# Substitutions in a minibinder against a YceI-like protein

The target was the lipid/polyisoprenoid-binding YceI-like domain-containing protein from Bacteroidota.

Target sequence: MKKTLLVLVAILLSVGTYAQTQWKVDPNHSSLNFNISHSGISFVNGKFLDYQGTMTTKDDTLNDASFNFTIQAESIDTSVENRDNHLRSADFFDVETYPTITFKSNKILATGKSDQYLLYGDLTIKDVTKPVIFDLTYGGAVTGENGVKMGLKAKTTIDRFDFNIDYDPTAAGIGKDVNIVVHLQLAKQ

Starting binder sequence: QSEEDVIEERLDMLERILRLIADNADDDDDDDSYGANSRARMELYMIIFEAYMELRERQEEAEEQQ

In silico complex, binder last:
């Protein structure tokens, strides 16, 4: 009994000595964008308007950064209301059943190029979770009256069929490749 | 050579391959290059990262047993 208490106290003390810095995404200076081809001749641009994101760092560098995002799928906006309603339906995101899209990172690696990283993590859309990789660019940091802010850009391409977004299964009208560009400004907490 | 040493060498090699692919991707600032080439590069990254993550798990298990 006394040895078990000592082990529990040691575990709690070890957790208490672990220091991390949290960064919160500022949605007023950020955007979650995507595009997809239409009819093979043009692209439709869209974004998600309602989301929350955090990043955690140990050394105030991106080398150990960890990201966590939650996106409200109903906030999809392609500037065409009838299209947005169709995207919310069971043909696409089925927002009544699956109200959120999430991303949780697992690993980040610095590349040989300055300010460039590979960000590996799990993307959940509907009931499907798949690993994805972003090209991540560090845009810099500034210090002001309200503390430190950091800029990031993330890019990837996914296949919508991997997430059971199966509308137009030949991809003749709506392409299969979804190009994602994320612009972030984060405030150090 | 211990098993831990072999695992570490393989991890280093996989990281170097990932960085090599990333560093030799063209810095085309052309946003019109999205799609097939970008998706193919992401698929290649995925194959290598999944091998890397599996090997990291084996390394962590081996370190916990010491």
């Amino acid at each position: 009994m006394k040895k078990t208490l000592l082990v529990l106290v040691a575990i709690l003390l070890s957790v208490g000595t672990y220091a991390q810095t949290q960064w919160k995404v500022d949605p007023n200076h950020s955007s979650l964008n995507f595009n997809i081809s239409h009819s093979g001749i043009s692209f439709v641009n869209g974004k998600f308007l309602d989301y929350q994101g955090t990043m955690t760092t140990k050394d105030d560098t991106l080398n150990d950064a960890s990201f966590n995002f939650t996106i409200q799928a109903e906030s999809i906006d392609t500037s065409v209301e009838n299209r947005d309603n169709h995207l919310r339906s069971a043909d696409f995101f089925d927002v009544e059943t699956y109200p959120t899209i999430t991303f949780k990172s697992n690993k980040i690696l610095a590349t040989g190029k300055s300010d460039q990283y590979l960000l590996y993590g799990d993307l959940t859309i509907k009931d499907v979770t798949k690993p994805v990789i972003f090209d991540l660019t560090y845009g810099g940091a500034v210090t002001g009256e309200n503390g430190v802010k950091m800029g990031l850009k993330a890019k990837t391409t996914i296949d919508r069929f991997d997430f059971n977004i199966d509308y137009d299964p030949t991809a003749a009208g709506i392409g299969k490749d979804v190009n994602i560009v994320v612009h972030l400004q984060l405030a150090k907490q | 050579q211990s098993e831990e040493d072999v695992i570490e060498e393989r991890l280093d090699m996989l990281e170097r391959i990932l960085r090599l692919i990333a560093d030799n991707a063209d810095d085309d600032d052309d946003d019109d290059s999205y799609g097939a080439n970008s998706r193919a590069r992401m698929e290649l990254y995925m194959i290598i990262f999944e091998a890397y993550m599996e090997l990291r798990e084996r390394q962590e298990e081996a370190e916990e047993q010491q």

All structures and effects on binding were predicted computationally, and none was measured.

## The helices against the target's strands

Design 1 introduced F49L into the starting sequence, which served as the first template (the best design so far). In helix 2 of the binder, F49 lay against target K107, L109, L118, Y120 and I133. The predicted effect was much weaker binding, and the template was kept. The variant could not be placed reliably on the target. Leucine may have been too small to cover the largely hydrophobic patch beneath the ring.

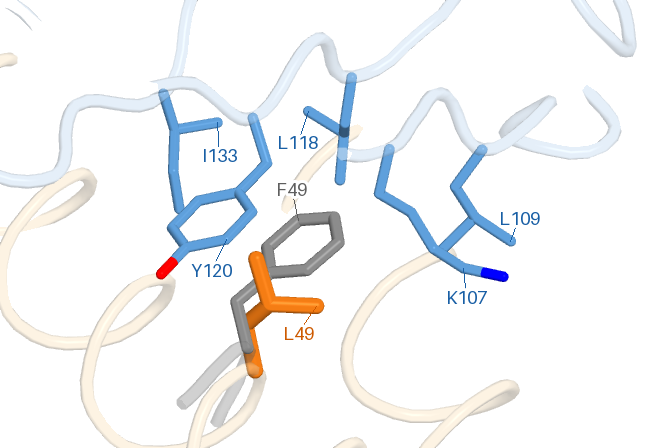
F49L beside target K107, L109, L118, Y120 and I133, with the old side chain in gray, the new one in orange and target residues in blue. Throughout, dashed lines are the polar contacts of just the one model drawn; only those that persist from model to model count as bonds in the text.

Design 2 combined L18Q in helix 1 with M42F in helix 2. L18 had touched target L109 and L118, while M42 had touched target I133 and T156. The variant was predicted to associate less readily than the template and was dropped. Its binding mode was uncertain. A polar amide against leucines or a rigid ring in place of flexible methionine could each have been responsible.

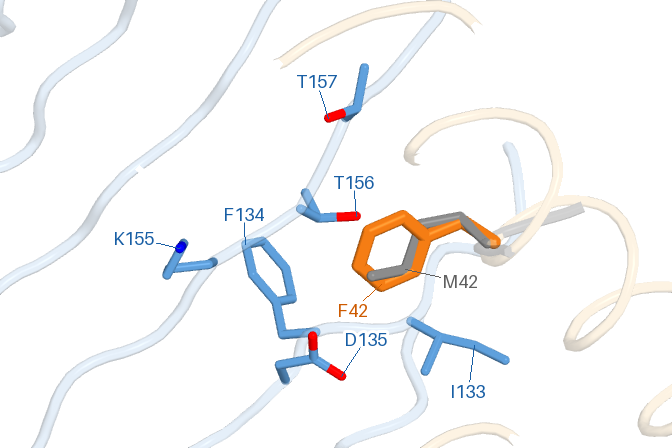
M42F near target I133, D135, T156 and T157.

Design 3 carried R41M in helix 2, where the arginine had formed a salt bridge with target D135. The expected effect on affinity was strongly detrimental, so R41 stayed. No dependable complex emerged, but neutral methionine could not have preserved the charge pairing, which may explain the loss.

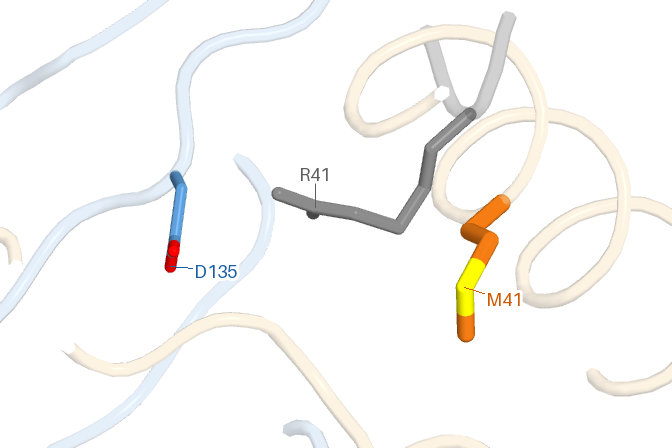
R41M beside target D135.

Design 4 placed E15G and A22D in helix 1. E15 had rested on target L109; A22 had rested on target T111 and L118, with a backbone hydrogen bond to K113. Given these substitutions, binding was expected to be greatly diminished, and neither was retained. The new contacts could not be established. Glycine may have loosened the helix, or aspartate may have been poorly tolerated beside a hydrophobic surface.

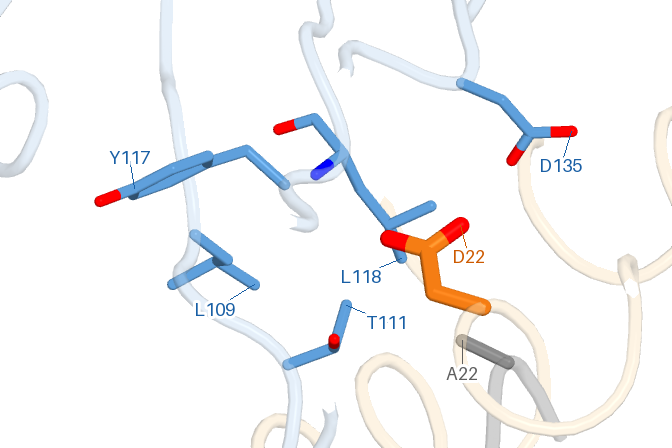
A22D near target L109, T111 and L118, with the variant laid onto the template's pose.

Design 5 paired M46L with F49L. M46 had contacted target Y120, P131, V132 and I133, adjoining the patch under binder F49. This variant was modelled as a much weaker binder than the template and was discarded. It found no well-defined position on the target. F49L alone had already been very costly, so the contribution of M46L remained unknown.

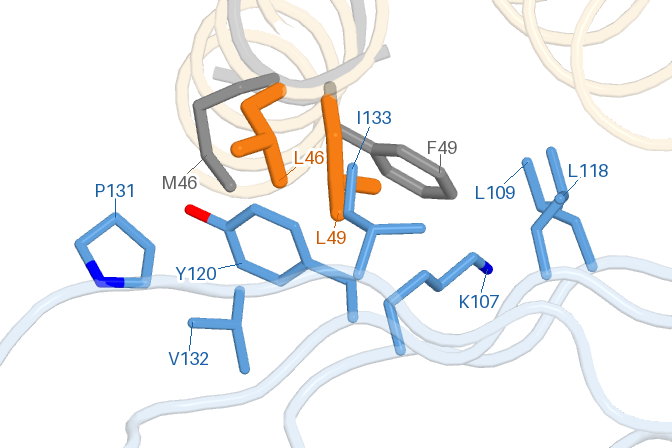
M46L and F49L near target L109, L118, Y120, P131 and I133, with the variant laid onto the template's pose.

## The connecting loop and the start of helix 2

Design 6 introduced D26P into the aspartate-rich loop between the helices, at a position with no persistent target contact. The predicted effect was much stronger binding, and this design became the template. P26 did not engage the target either, but binder D28 gained salt bridges with target K153 and K155, and binder S33 gained a hydrogen bond to K155. Proline restricts the backbone and may have favored a loop shape that presented these residues to the lysines.

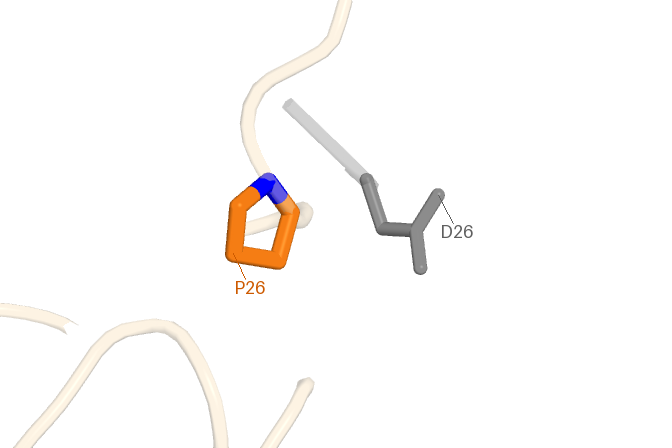
D26P, with no target residue close enough to be drawn.

Design 7 carried A36G at the start of helix 2, where the alanine backbone had hydrogen-bonded to target D177. The variant was predicted to associate less readily than the template and was set aside. G36 had no lasting contact, and the hydrogen bonds from binder S33 to target K155 and from binder S38 to target T157 disappeared, although binder D27 gained a salt bridge with target K113. The flexibility of glycine may have frayed the end of the helix.

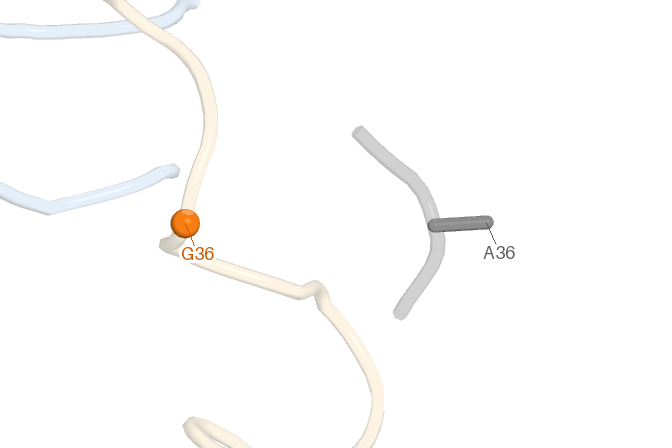
A36G, with the old binder laid onto the new pose and no target residue close enough to be drawn.

## The contact faces of both helices

Design 8 combined R19Q in helix 1 with M53Y in helix 2. R19 had lain against target L109 and T111 and hydrogen-bonded to the A110 backbone; M53 had touched target Y120. The computed effect on affinity was beneficial, and both substitutions joined D26P in the template. Q19 contacted target G112 and hydrogen-bonded to its backbone, while Y53 leaned on target K107 and hydrogen-bonded to the I108 backbone. Binder L18 also reached target T111, although binder E15 left L109. Both new side chains plausibly suited exposed backbone groups, but neither was tested alone.

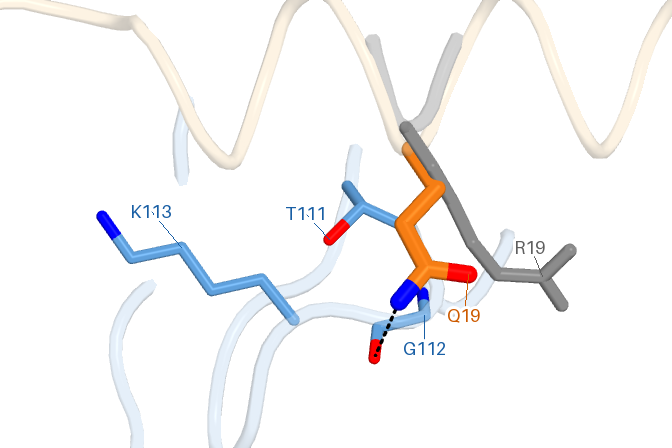
R19Q near target T111, G112 and K113, with the old binder laid onto the new pose.

Design 9 introduced L18N, replacing a leucine seated against target L109, T111 and L118. Given this substitution, binding was expected to be sharply diminished, and leucine was kept. N18 only grazed the same residues. The site appeared to need a nonpolar side chain, consistent with design 2, which included glutamine here.

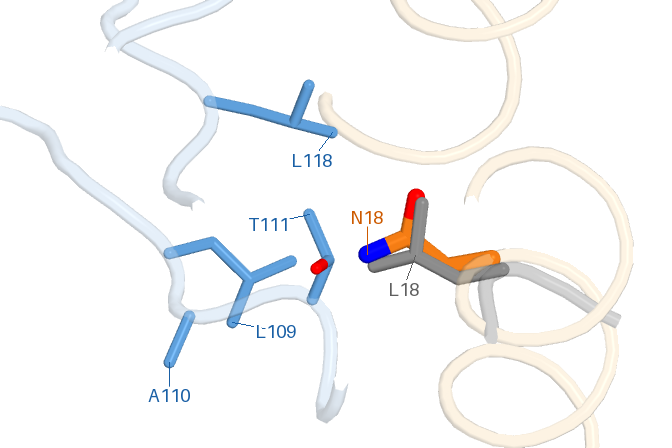
L18N beside target L109, A110, T111 and L118.

Design 10 carried S38Y in helix 2, where serine had hydrogen-bonded to target T157. The variant was modelled as a weaker binder than the template and was not retained. Y38 lay on target T156 and T157 and hydrogen-bonded to the T156 backbone. However, the backbone hydrogen bonds from binder G35 and A36 to target N179 and D177 were lost, suggesting that the bulky ring displaced the neighboring segment.

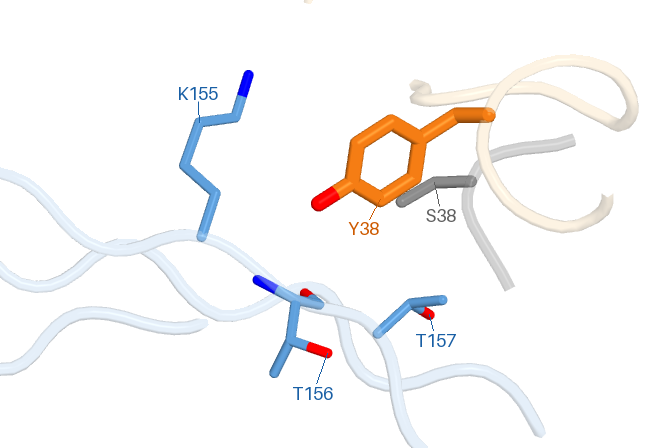
S38Y beside target K155, T156 and T157.

Design 11 combined S38Y with M42H, replacing both the serine bonded to target T157 and a methionine resting on target T156. The predicted effect was much weaker binding, and the pair was dropped. Y38 and H42 each hydrogen-bonded to target D135, and the binder shifted, rearranging the contacts of helix 1. Because the loss exceeded that of S38Y alone, histidine probably added a penalty in this background, perhaps by trading nonpolar packing for a polar bond in a less favorable position.

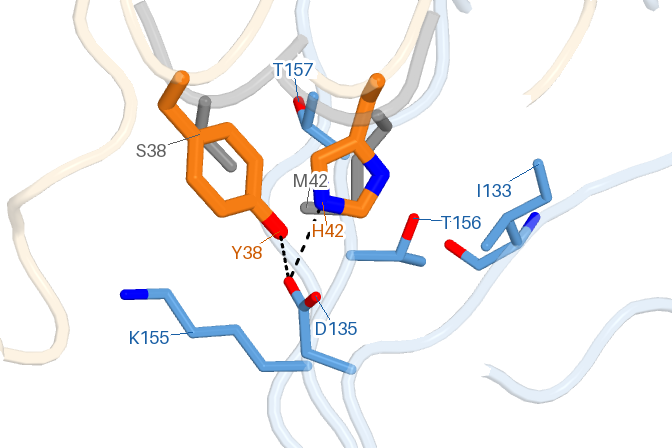
M42H and S38Y near target I133, D135, T156 and T157.

Design 12 paired M46L with Y53E. M46 had covered target Y120, P131, V132 and I133, while Y53 had engaged target K107 and the I108 backbone. The variant was predicted to associate less readily than the template and was discarded. L46 kept the same partners, and E53 formed a salt bridge with target K107 but lacked the bond to I108. Binder R41 regained its bridge to target D135, while binder L18 left target T111. The charge pairs may not have compensated for the tyrosine, although a cost from M46L could not be excluded.

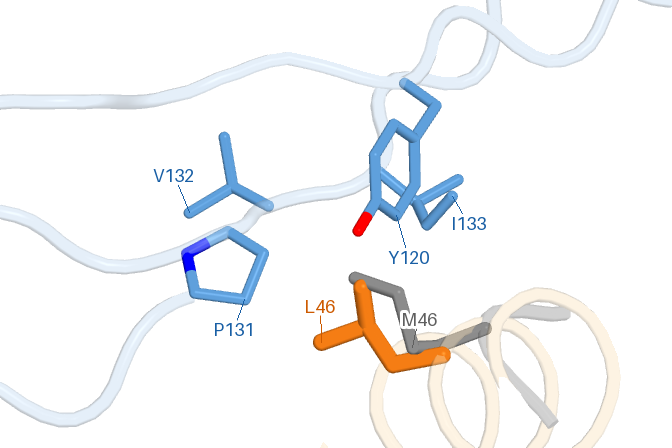
M46L beside target Y120, P131, V132 and I133.

Design 13 introduced Y45D into helix 2, where the ring had lain on target L118 and I133. The expected effect on affinity was severely detrimental, so tyrosine stayed. No trustworthy bound arrangement was obtained. A short, charged side chain probably left these hydrophobic residues uncovered and would have been costly to bury.

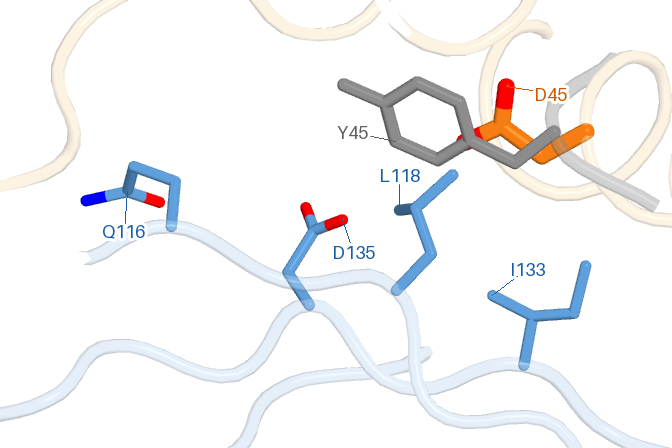
Y45D near target Q116, L118, I133 and D135.

## The loop and its flanking helices

Design 14 combined S33F in the loop with F49L. S33 had hydrogen-bonded to target K155, and F49 had spanned target K107, I108, L109, L118, Y120 and I133. Given this pair, binding was expected to be greatly diminished, and the template was unchanged. F33 made no stable contact, and L49 reached only target L109 and L118. The smaller footprint supported the explanation for design 1, and the missing serine bond may have contributed.

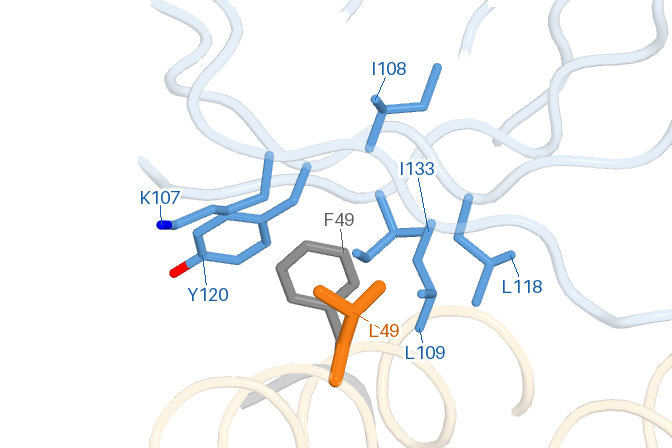
F49L beside target K107, I108, L109, L118, Y120 and I133.

Design 15 carried D28N, altering the loop residue that formed salt bridges with target K153 and K155. The variant was modelled as a weaker binder than the template and was set aside. N28 scarcely reached either lysine. Since asparagine is similar in size to aspartate but neutral, the negative charge was probably what mattered.

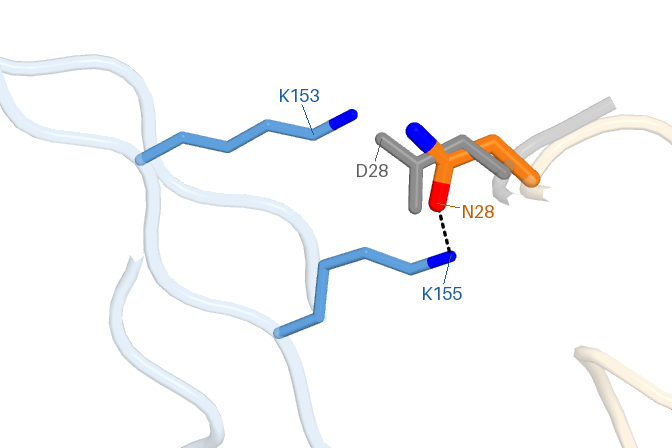
D28N near target K153 and K155.

Design 16 introduced G35Y at the end of the loop, where the glycine backbone had hydrogen-bonded to target N179. The predicted effect was weaker binding, and glycine was kept. Y35 instead lay against target K155 and N179 and hydrogen-bonded to the I180 backbone. In helix 1, L18 lost target T111, and Q19 switched from target G112 to A110. Accommodating the ring may have disturbed the fit elsewhere.

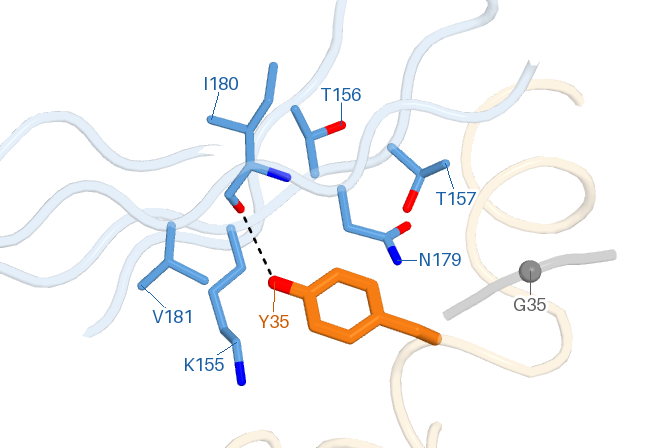
G35Y near target K155, N179, I180 and V181, with the old binder laid onto the new pose.

Design 17 paired D23R in helix 1 with F49L. D23 had only brushed target K113, whereas F49 had covered the patch around target L109, L118 and Y120. The variant was predicted to associate less readily than the template and was not retained. R23 remained marginal to the interface, and L49 touched only target Y120, again suggesting inadequate coverage. The contacts did not explain why the loss was milder than in the other F49L designs.

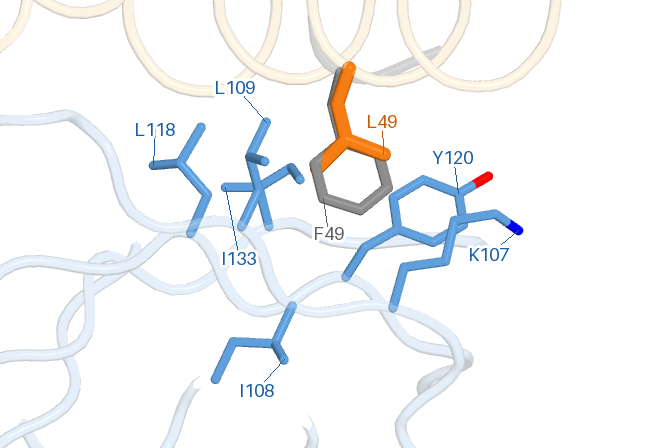
F49L among target K107, I108, L109, L118, Y120 and I133.

Design 18 combined I21L in helix 1 with S33F. I21 had no persistent target contact, while S33 had hydrogen-bonded to target K155. The computed effect on affinity was strongly detrimental, and the pair was dropped. Neither new residue engaged the target steadily. Loss of the serine bond was a plausible cause shared with design 14, but I21L might also have altered the binder's own packing.

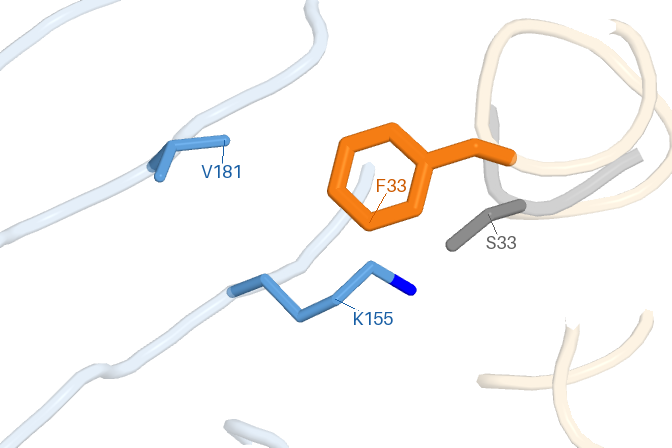
S33F near target K155 and V181.

## The interface as a whole

Design 8, carrying R19Q, D26P and M53Y, was the best overall and was predicted to bind much more strongly than the starting sequence.

Final binder sequence: QSEEDVIEERLDMLERILQLIADNAPDDDDDDSYGANSRARMELYMIIFEAYYELRERQEEAEEQQ

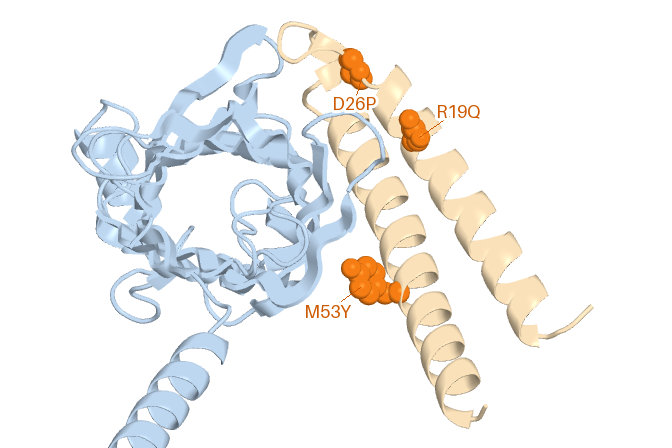
The final complex, with the target in pale blue, the binder in pale orange and the side chains changed by R19Q, D26P and M53Y as orange spheres.

The predictions favored broad hydrophobic coverage of target L109, L118, Y120 and I133, supplied by binder L18, Y45, M46 and F49. Single substitutions supported leucine at 18 and aromatic rings at 45 and 49; the methionines at 42 and 46 were changed only in pairs. At the edge of this patch, Q19 and Y53 were favored together, each hydrogen-bonding to the target backbone. Arginine was preferred to methionine at 41 in the starting binder, although its salt bridge was absent from the final complex.

In and beside the binder's loop, the predictions favored proline at 26, a negative charge at 28 facing target K153 and K155, and the small residues G35, A36 and S38 against target N179, D177 and T157. Serine at 33 was probably useful as well.

They disfavored polar or charged replacements at binder positions 18 and 45, leucine at 49, glycine at 36, and bulky rings at 35, 38 and possibly 33. New contacts did not ensure better predicted binding when existing packing or backbone hydrogen bonds were lost in exchange.